An antibody Fv against the thiamine biosynthesis protein ThiS

The starting design was an antibody Fv that sat against bacterial ThiS, holding it with the second and third heavy-chain CDR loops and the third light-chain loop.

The target sequence was: MITVDDKKIEWFDGMSVADMLEDMEHTEFCAAVRLNSRIVSSPNFSATRIPDHSIIQTLPLIAGG

The starting design was: VH: EVQLVESGGGLVQPGGSLRLSCAASGFTSSNIRIHWVRQAPGKGLEWVAYINALWGRISYADSVKGRFTISADTSKNTAYLQMNSLRAEDTAVYYCARDIQYDDGWYISYRNRPFAYWGQGTLVTVSS VL: DIQMTQSPSSLSASVGDRVTITCRASQSISSYVAWYQQKPGKAPKLLIYSASKLQSGVPSRFSGSRSGTDFTLTISSLQPEDFATYYCQQKNRRSSTFGQGTKVEIK

The two are predicted to dock like this:
Amino acid sequence: MITVDDKKIEWFDGMSVADMLEDMEHTEFCAAVRLNSRIVSSPNFSATRIPDHSIIQTLPLIAGG
Amino acid sequence: EVQLVESGGGLVQPGGSLRLSCAASGFTSSNIRIHWVRQAPGKGLEWVAYINALWGRISYADSVKGRFTISADTSKNTAYLQMNSLRAEDTAVYYCARDIQYDDGWYISYRNRPFAYWGQGTLVTVSS
Amino acid sequence: DIQMTQSPSSLSASVGDRVTITCRASQSISSYVAWYQQKPGKAPKLLIYSASKLQSGVPSRFSGSRSGTDFTLTISSLQPEDFATYYCQQKNRRSSTFGQGTKVEIK
Repeated sequence: MITVDDKKIEWFDGMSVADMLEDMEHTEFCAAVRLNSRIVSSPNFSATRIPDHSIIQTLPLIAGG
Repeated sequence: EVQLVESGGGLVQPGGSLRLSCAASGFTSSNIRIHWVRQAPGKGLEWVAYINALWGRISYADSVKGRFTISADTSKNTAYLQMNSLRAEDTAVYYCARDIQYDDGWYISYRNRPFAYWGQGTLVTVSS
Repeated sequence: DIQMTQSPSSLSASVGDRVTITCRASQSISSYVAWYQQKPGKAPKLLIYSASKLQSGVPSRFSGSRSGTDFTLTISSLQPEDFATYYCQQKNRRSSTFGQGTKVEIK
């Protein structure tokens, strides 16, 4: 299980940031996330794996954000 | 009110093509998140394809890979199933369905997404 | 892939009977199994989600349970409108697996 903002999300082995965003049902495109202590930008979403028990913050799609 | 309406079914010869449409209305989200499920005469339900247009996610059943293509037009709130190289065993009623996250307000699981909304179905007959 | 094996494939029953339908997963899975009712010429209708939770508007005579890899749909007292075919469903991330269906017929 991982924590994304205020929600708990089911984790699976091999889960990417792109998989997480699909499961979150976001209505807006997300340009970056904080995965634990690092920033992952959208070009790297599909290639970035999420360890189990990670803490993730979605970052707003705002210019300069 | 929430609705899904399929169209485009008909009679076609083996090797032919058809395009099915699934028009969605009444949903609060503009994202097209749709499954195609088919049912051959007298048979059970078979999942066929999935699209999530916002995140560009697509998957197919092995039985249709390379022959069927799912797509979406968000301006029309419509998903499509392009069916090529049709075979007799593709004869079925084709439903579109939408999964809905059933949650407790706190926990999200991809497994807890039953198909809460279904269209009426459109019949595809592949016959010589 | 996970297979869902439904049994029986058909059954005959009378109004008022208790009916039990079983769906067995080929592997250990979570409790997120759904059950659908389908009448001839109609789309499937969701009855049960998360193995045991009743969809809004579904009569309380329908119930679901889990024991290990076995998932069970029960109709406590069969009504005339319950003669239909029933399907279980398990979801993968972007796909789904249905049981083969159980046809409930008038005895």

All structures and outcomes here were computed, and none was checked by experiment. Numbering runs sequentially along each chain. Antibody residues are marked heavy or light, and unmarked residues belong to ThiS.

Heavy Trp106 and heavy Ile108 made backbone hydrogen bonds along the target's Lys8 to Glu10 stretch, while heavy Tyr107 and heavy Tyr110 lay against Glu10 and heavy Arg111 paired with its charge. On a nearby acidic helix, Asp19 and Glu22 formed salt bridges with heavy Arg57, light Arg93 and light Arg94, and heavy Trp55 rested against Leu21.

The first step put aspartate in place of heavy Arg57 and glutamate in place of heavy Ile108. Predicted affinity was far lower. The arginine had paired with Asp19 and Glu22, and the isoleucine had leaned on Lys7 and Ile9. No reliable pose emerged, so repulsion from the acidic surface is only a plausible explanation. The starting design stayed.

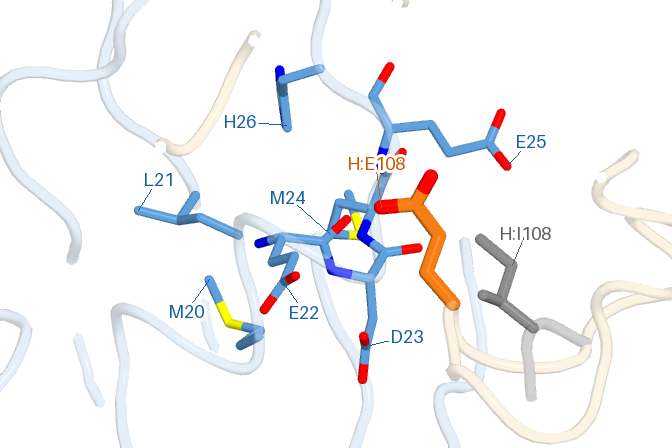
Glutamate in place of heavy Ile108, overlaid on the earlier pose near target Met20 to His26, with the old side chain gray, the new one orange and target residues blue. Dashes in these pictures mark polar contacts in a single prediction; the text goes by what most predictions agree on, which may be fewer bonds.

Next came threonine in place of heavy Tyr50, histidine in place of heavy Arg57 and serine in place of heavy Gly105. The modelled interaction became much weaker. Both the tyrosine and the arginine had held Glu22, whereas the glycine only grazed Lys7. Losing that hold may have mattered, but this variant could not be placed with confidence either.

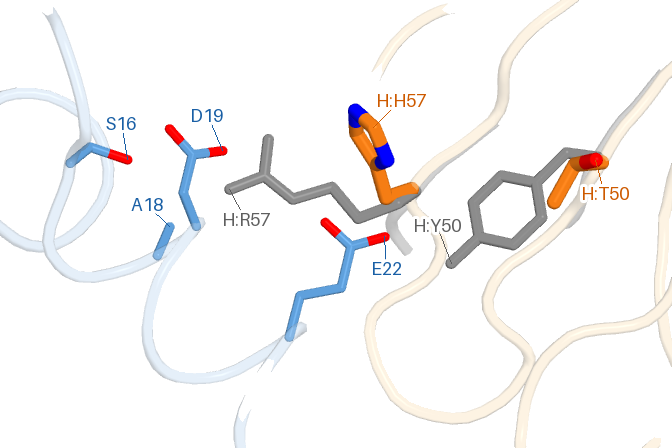
Histidine in place of heavy Arg57 and threonine in place of heavy Tyr50, overlaid on the earlier pose near target Asp19 and Glu22.

With methionine in place of heavy Leu54 and valine in place of heavy Ile108, predicted affinity was essentially unchanged. Methionine reached Glu28, where leucine had merely brushed His26. The shorter valine kept the backbone hydrogen bonds but lost touch with Ile9. Gain and loss may have cancelled, and neither replacement was kept.

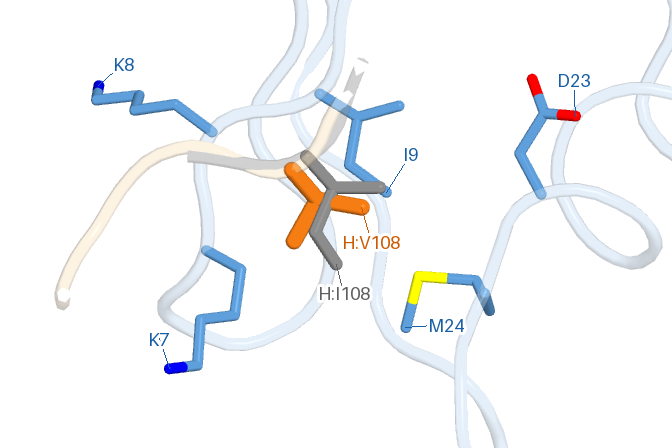
Valine in place of heavy Ile108, with target Lys7, Lys8 and Ile9.

The fourth step brought lysine in place of heavy Leu54, tyrosine in place of heavy Gln101 and tyrosine in place of light Arg94. The modelled interaction grew stronger, making this the best design so far. The lysine lay against Glu28 and hydrogen-bonded to its backbone. Where glutamine had hardly reached Glu25, heavy Tyr101 covered Asp23, Met24 and Glu25 and bonded to the backbone of Glu22. Light Tyr94 traded salt bridges for hydrogen bonds to Asp19 and Glu22. The broader contact probably helped, though no single replacement can take the credit.

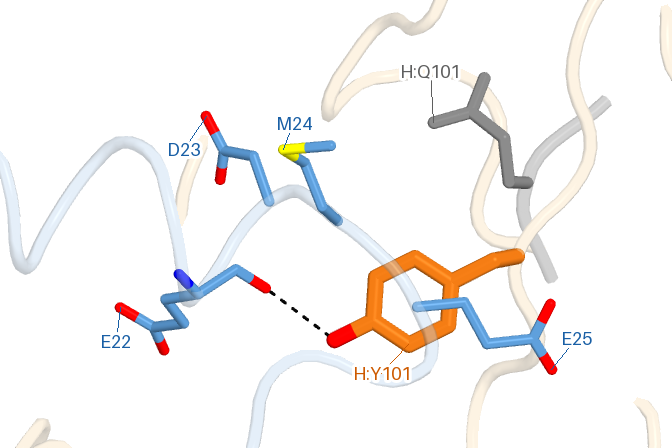
Tyrosine in place of heavy Gln101, with target Glu22 to Glu25.

That design then received asparagine in place of heavy Tyr50, threonine in place of heavy Gly105 and arginine in place of light Tyr94. Predicted affinity fell, and all three were dropped. The arginine recovered its salt bridges, but asparagine lost the hydrogen bond to Glu22, and threonine lost the one the glycine backbone had made to Lys7. Extra charge pairing apparently did not make up for the losses.

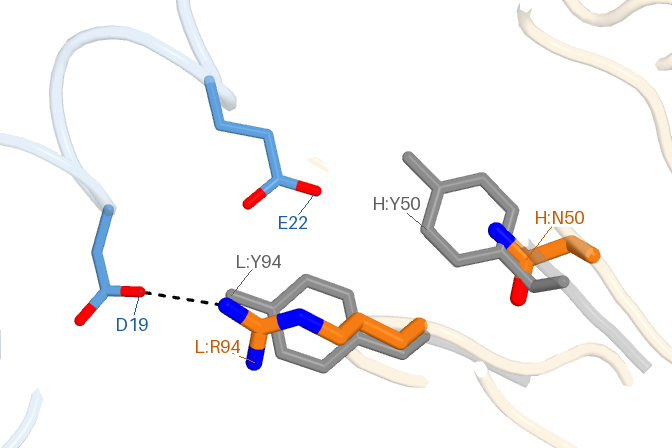
Arginine in place of light Tyr94 and asparagine in place of heavy Tyr50, with target Asp19 and Glu22.

Glycine in place of heavy Trp106 came together with asparagine in place of light Ser31. Predicted affinity was higher, and both were carried forward. Glycine kept the backbone hydrogen bond to Lys8, suggesting that the large ring was dispensable, and heavy Tyr110 gained contact with Phe12. Light position 31 made no lasting contact before or after, so the contacts explain the gain only in part.

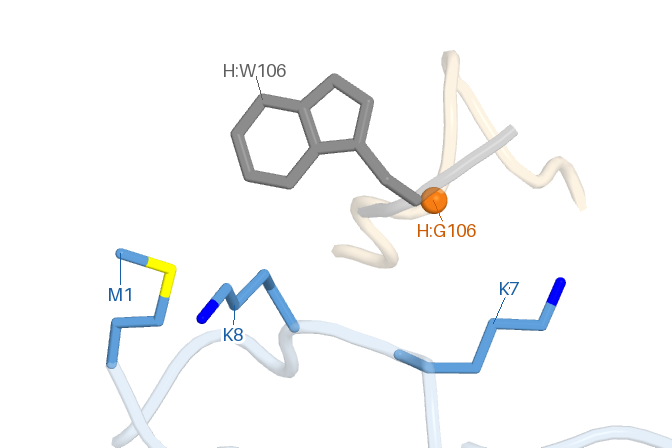
Glycine in place of heavy Trp106, with target Met1, Lys7 and Lys8.

The seventh step tried tryptophan in place of heavy Tyr110 and glutamine in place of heavy Arg113. The modelled interaction was weaker than in the best design so far. Either ring lay on Glu10 and Phe12, and heavy position 113 remained marginal. The cost may have arisen elsewhere, since heavy Ser29 lost a hydrogen bond to Glu28 and heavy Tyr101 lost its bond to Glu22.

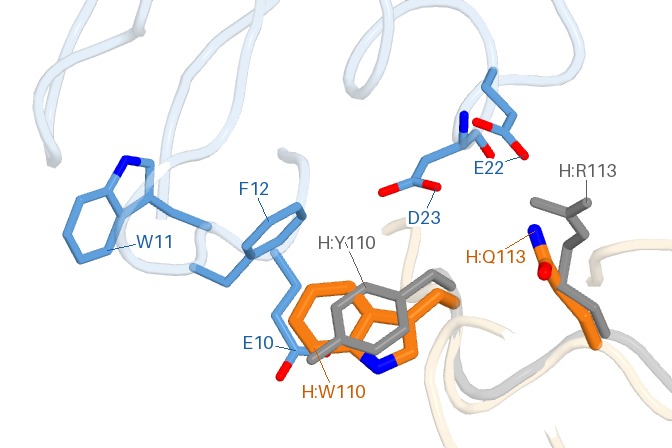
Tryptophan in place of heavy Tyr110 and glutamine in place of heavy Arg113, with target Glu10, Phe12, Glu22 and Asp23.

Then came methionine in place of heavy Ile34, serine in place of heavy Arg57 and glutamine in place of light Lys91. Predicted affinity was lower, and the set was discarded. Serine offered a hydrogen bond to Glu22 instead of salt bridges to Asp19 and Glu22. The other positions had no stable target contact, but could have affected how the loops were supported, so the cause remained open.

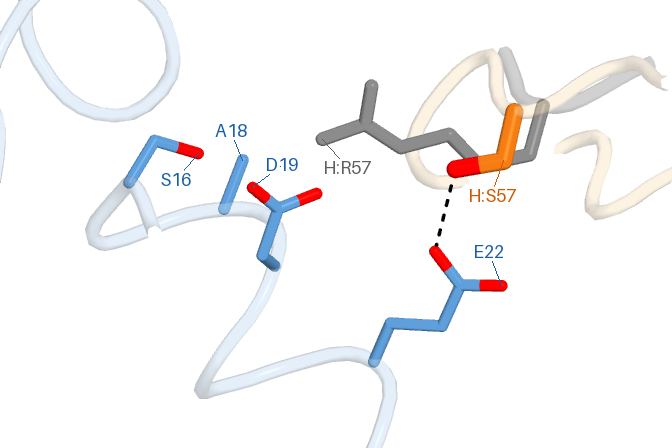
Serine in place of heavy Arg57, with target Ser16, Ala18, Asp19 and Glu22.

With glutamate in place of heavy Asn52 and aspartate in place of heavy Ile108, the modelled interaction weakened sharply. The asparagine had rested on Glu22, and the isoleucine on Lys7 and Ile9. There was no trustworthy pose to inspect, but one acid would presumably have faced a like charge while the other removed nonpolar packing.

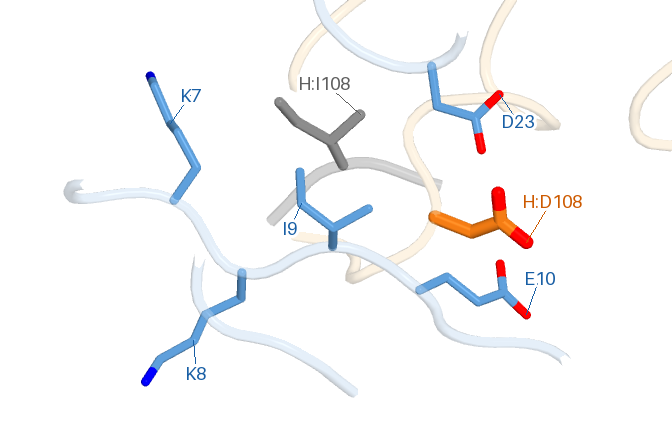
Aspartate in place of heavy Ile108, overlaid on the earlier pose near target Lys7 to Glu10 and Asp23.

The tenth step combined threonine in place of heavy Ser29, glutamine in place of heavy Arg57 and lysine in place of heavy Asp103. Predicted affinity was much lower. Threonine preserved the hydrogen bond to Glu28, and glutamine exchanged the arginine's salt bridges for a hydrogen bond to Asp19. Heavy Asp103 had formed a salt bridge with Lys7, whereas the lysine found no partner. Reversing that charge beside a basic target residue was a likely contributor.

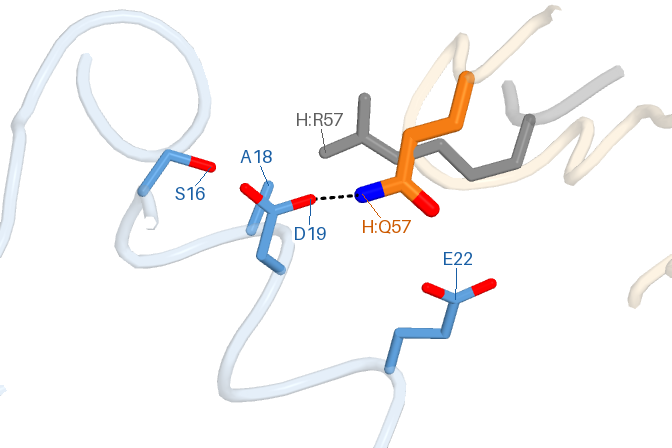
Glutamine in place of heavy Arg57, with target Asp19 and Glu22.

Isoleucine in place of heavy Ser29 and glycine in place of heavy Ser109 made the modelled interaction far weaker. Each replacement removed a hydroxyl, and the hydrogen bonds to Glu28 and Glu10, respectively, went with them. Heavy Lys54 also let go of Glu28. Small polar side chains seemed to suit these carboxylates, though the two effects could not be separated.

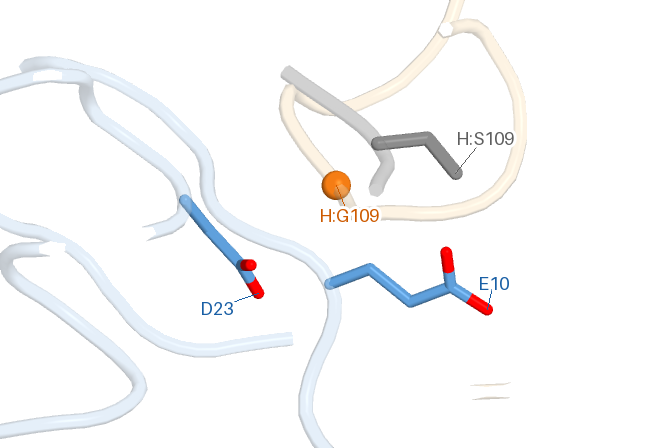
Glycine in place of heavy Ser109, with target Glu10 and Asp23.

The twelfth step put asparagine in place of heavy Asp103 and tryptophan in place of heavy Tyr110. Predicted affinity dropped steeply. Tryptophan again kept the contacts with Glu10 and Phe12, but the neutral asparagine lost the salt bridge to Lys7, and heavy Ile108 came away from Ile9. This again suggested a role for the negative charge, although the tryptophan may have shared the blame.

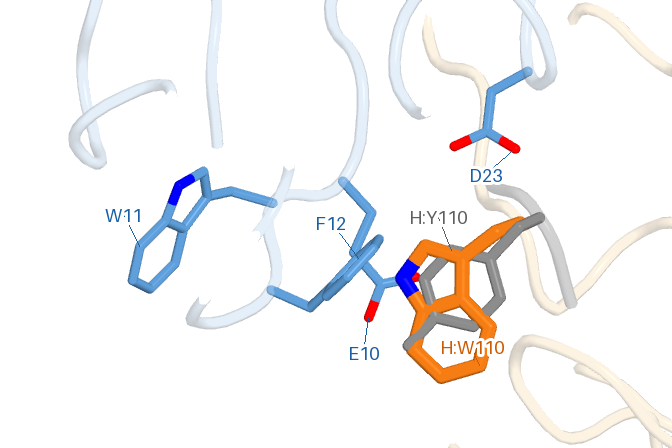
Tryptophan in place of heavy Tyr110, with target Glu10, Trp11 and Phe12.

Serine in place of heavy Arg57 then returned, this time with glycine in place of light Asn92. The modelled interaction got stronger, and this became the best design so far. Serine again traded the salt bridges for a hydrogen bond to Glu22, while light position 92 had no steady contact in either form. Because the same serine had appeared in a variant with lower predicted affinity, the accompanying replacements evidently mattered, perhaps through loop shape.

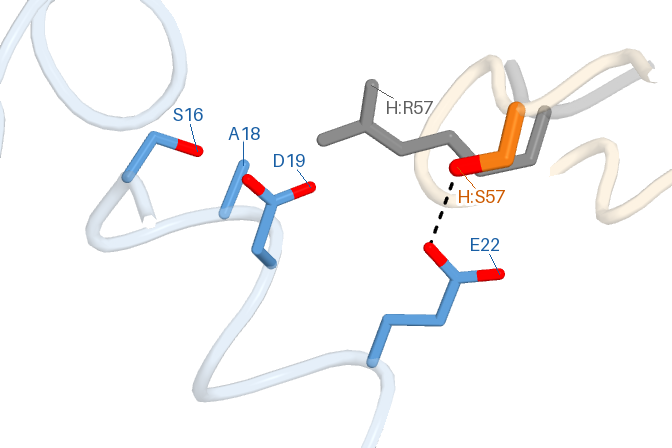
Serine in place of heavy Arg57, with target Asp19 and Glu22.

On that background came isoleucine in place of heavy Tyr102 and glycine in place of light Ser30. Predicted affinity rose, and both were kept. Neither position engaged ThiS consistently before or after, and heavy Asp103 lost its packing against Lys7 while keeping the salt bridge. The contacts do not explain this gain.

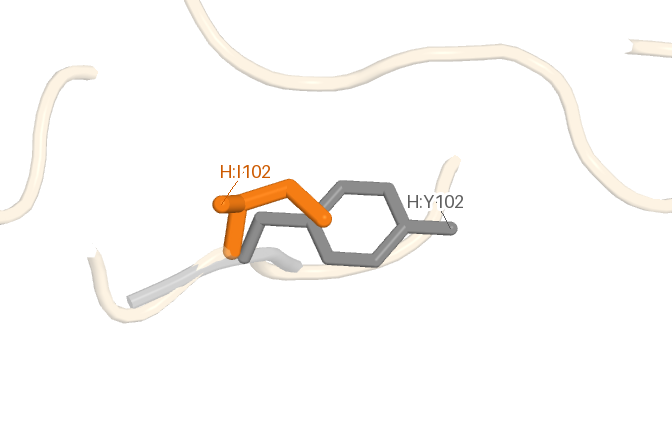
Isoleucine in place of heavy Tyr102, with no target residue near enough to be drawn.

The fifteenth step tried glutamate in place of heavy Tyr107 and threonine in place of heavy Tyr110. The modelled interaction was much weaker. Heavy Tyr107 had spanned Met1, Lys8 and Glu10, whereas glutamate lay against Ile9 and Glu10 and bonded to the latter's backbone. Threonine touched Asp23 instead of Glu10 and Phe12. Heavy Gly106 also lost its backbone bond to Lys8, so the rings may have helped keep the loop aligned with the target strand.

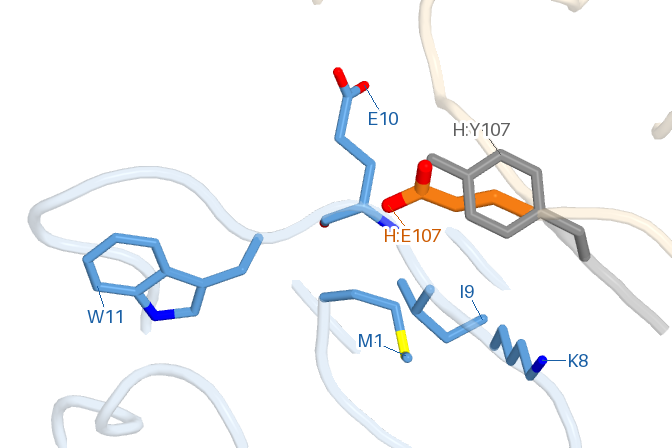
Glutamate in place of heavy Tyr107, with target Met1 and Lys8 to Trp11.

Tyrosine in place of heavy Ile102 and arginine in place of light Tyr94 restored two starting residues. Predicted affinity went down. Heavy position 102 still had no regular partner. The arginine formed salt bridges with Asp19 and Glu22, but the tyrosine's packing and hydrogen bond at Glu22 disappeared, as did the bond from heavy Asn52 to that residue. Once more, added salt bridges were no guarantee of a stronger modelled interaction.

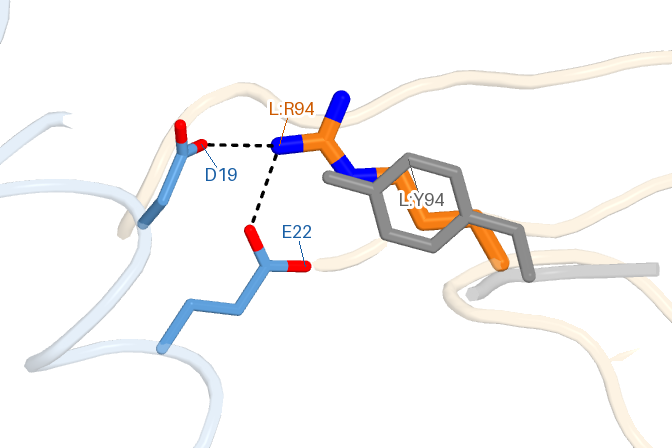
Arginine in place of light Tyr94, with target Asp19 and Glu22.

The seventeenth step put aspartate in place of heavy Ser57 and asparagine in place of light Tyr94. Predicted affinity was far lower. Where serine had hydrogen-bonded to Glu22, aspartate brought a negative charge close to both Asp19 and Glu22, probably repelling them. The shorter asparagine lost the tyrosine's hold on Glu22, and heavy Ser29 and heavy Lys54 both released Glu28.

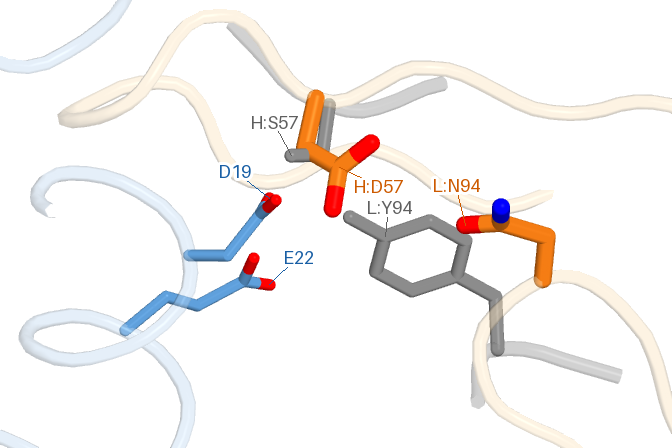
Aspartate in place of heavy Ser57 and asparagine in place of light Tyr94, with target Asp19 and Glu22.

The best design overall came from the fourteenth step, with a confidently modelled interface and far higher predicted affinity than the start. It had acquired Lys54, Ser57, Tyr101, Ile102 and Gly106 in the heavy chain, and Gly30, Asn31, Gly92 and Tyr94 in the light chain.

Its sequence was: VH: EVQLVESGGGLVQPGGSLRLSCAASGFTSSNIRIHWVRQAPGKGLEWVAYINAKWGSISYADSVKGRFTISADTSKNTAYLQMNSLRAEDTAVYYCARDIYIDDGGYISYRNRPFAYWGQGTLVTVSS VL: DIQMTQSPSSLSASVGDRVTITCRASQSIGNYVAWYQQKPGKAPKLLIYSASKLQSGVPSRFSGSRSGTDFTLTISSLQPEDFATYYCQQKGRYSSTFGQGTKVEIK

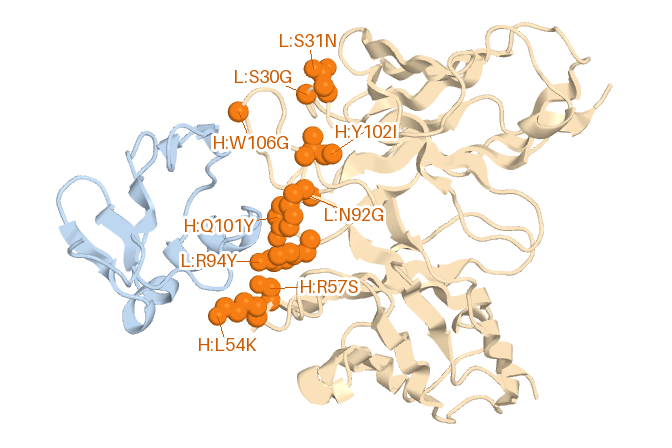
The whole final complex, with ThiS pale blue, the antibody pale orange and the side chains that differ from the start as orange spheres.

So what did ThiS want from a binder? Along its Lys7 to Phe12 stretch, the predictions favored backbone pairing through heavy Gly106 and a branched nonpolar residue at heavy 108, with tyrosines at heavy 107 and heavy 110. They also favored an acid at heavy 103 facing Lys7, and a hydroxyl at heavy 109 facing Glu10.

Around the acidic helix and the loop beyond it, the favored designs offered hydrogen-bond donors and aromatic surfaces. Heavy Tyr50, heavy Asn52, heavy Ser57 and light Tyr94 surrounded Glu22, heavy Tyr101 covered Asp23 to Glu25, and heavy Ser29 and heavy Lys54 held Glu28. Heavy Trp55 supplied packing, and heavy Arg111 and light Arg93 supplied salt bridges, though these three were never varied.

Since replacements always came in groups, each preference is an inference. With that caution, the predictions argued against acids at heavy positions 52, 57, 107 and 108, against removing the charge that faced Lys7, and against shrinking the interface tyrosines or trading one for an arginine simply because the target surface was acidic.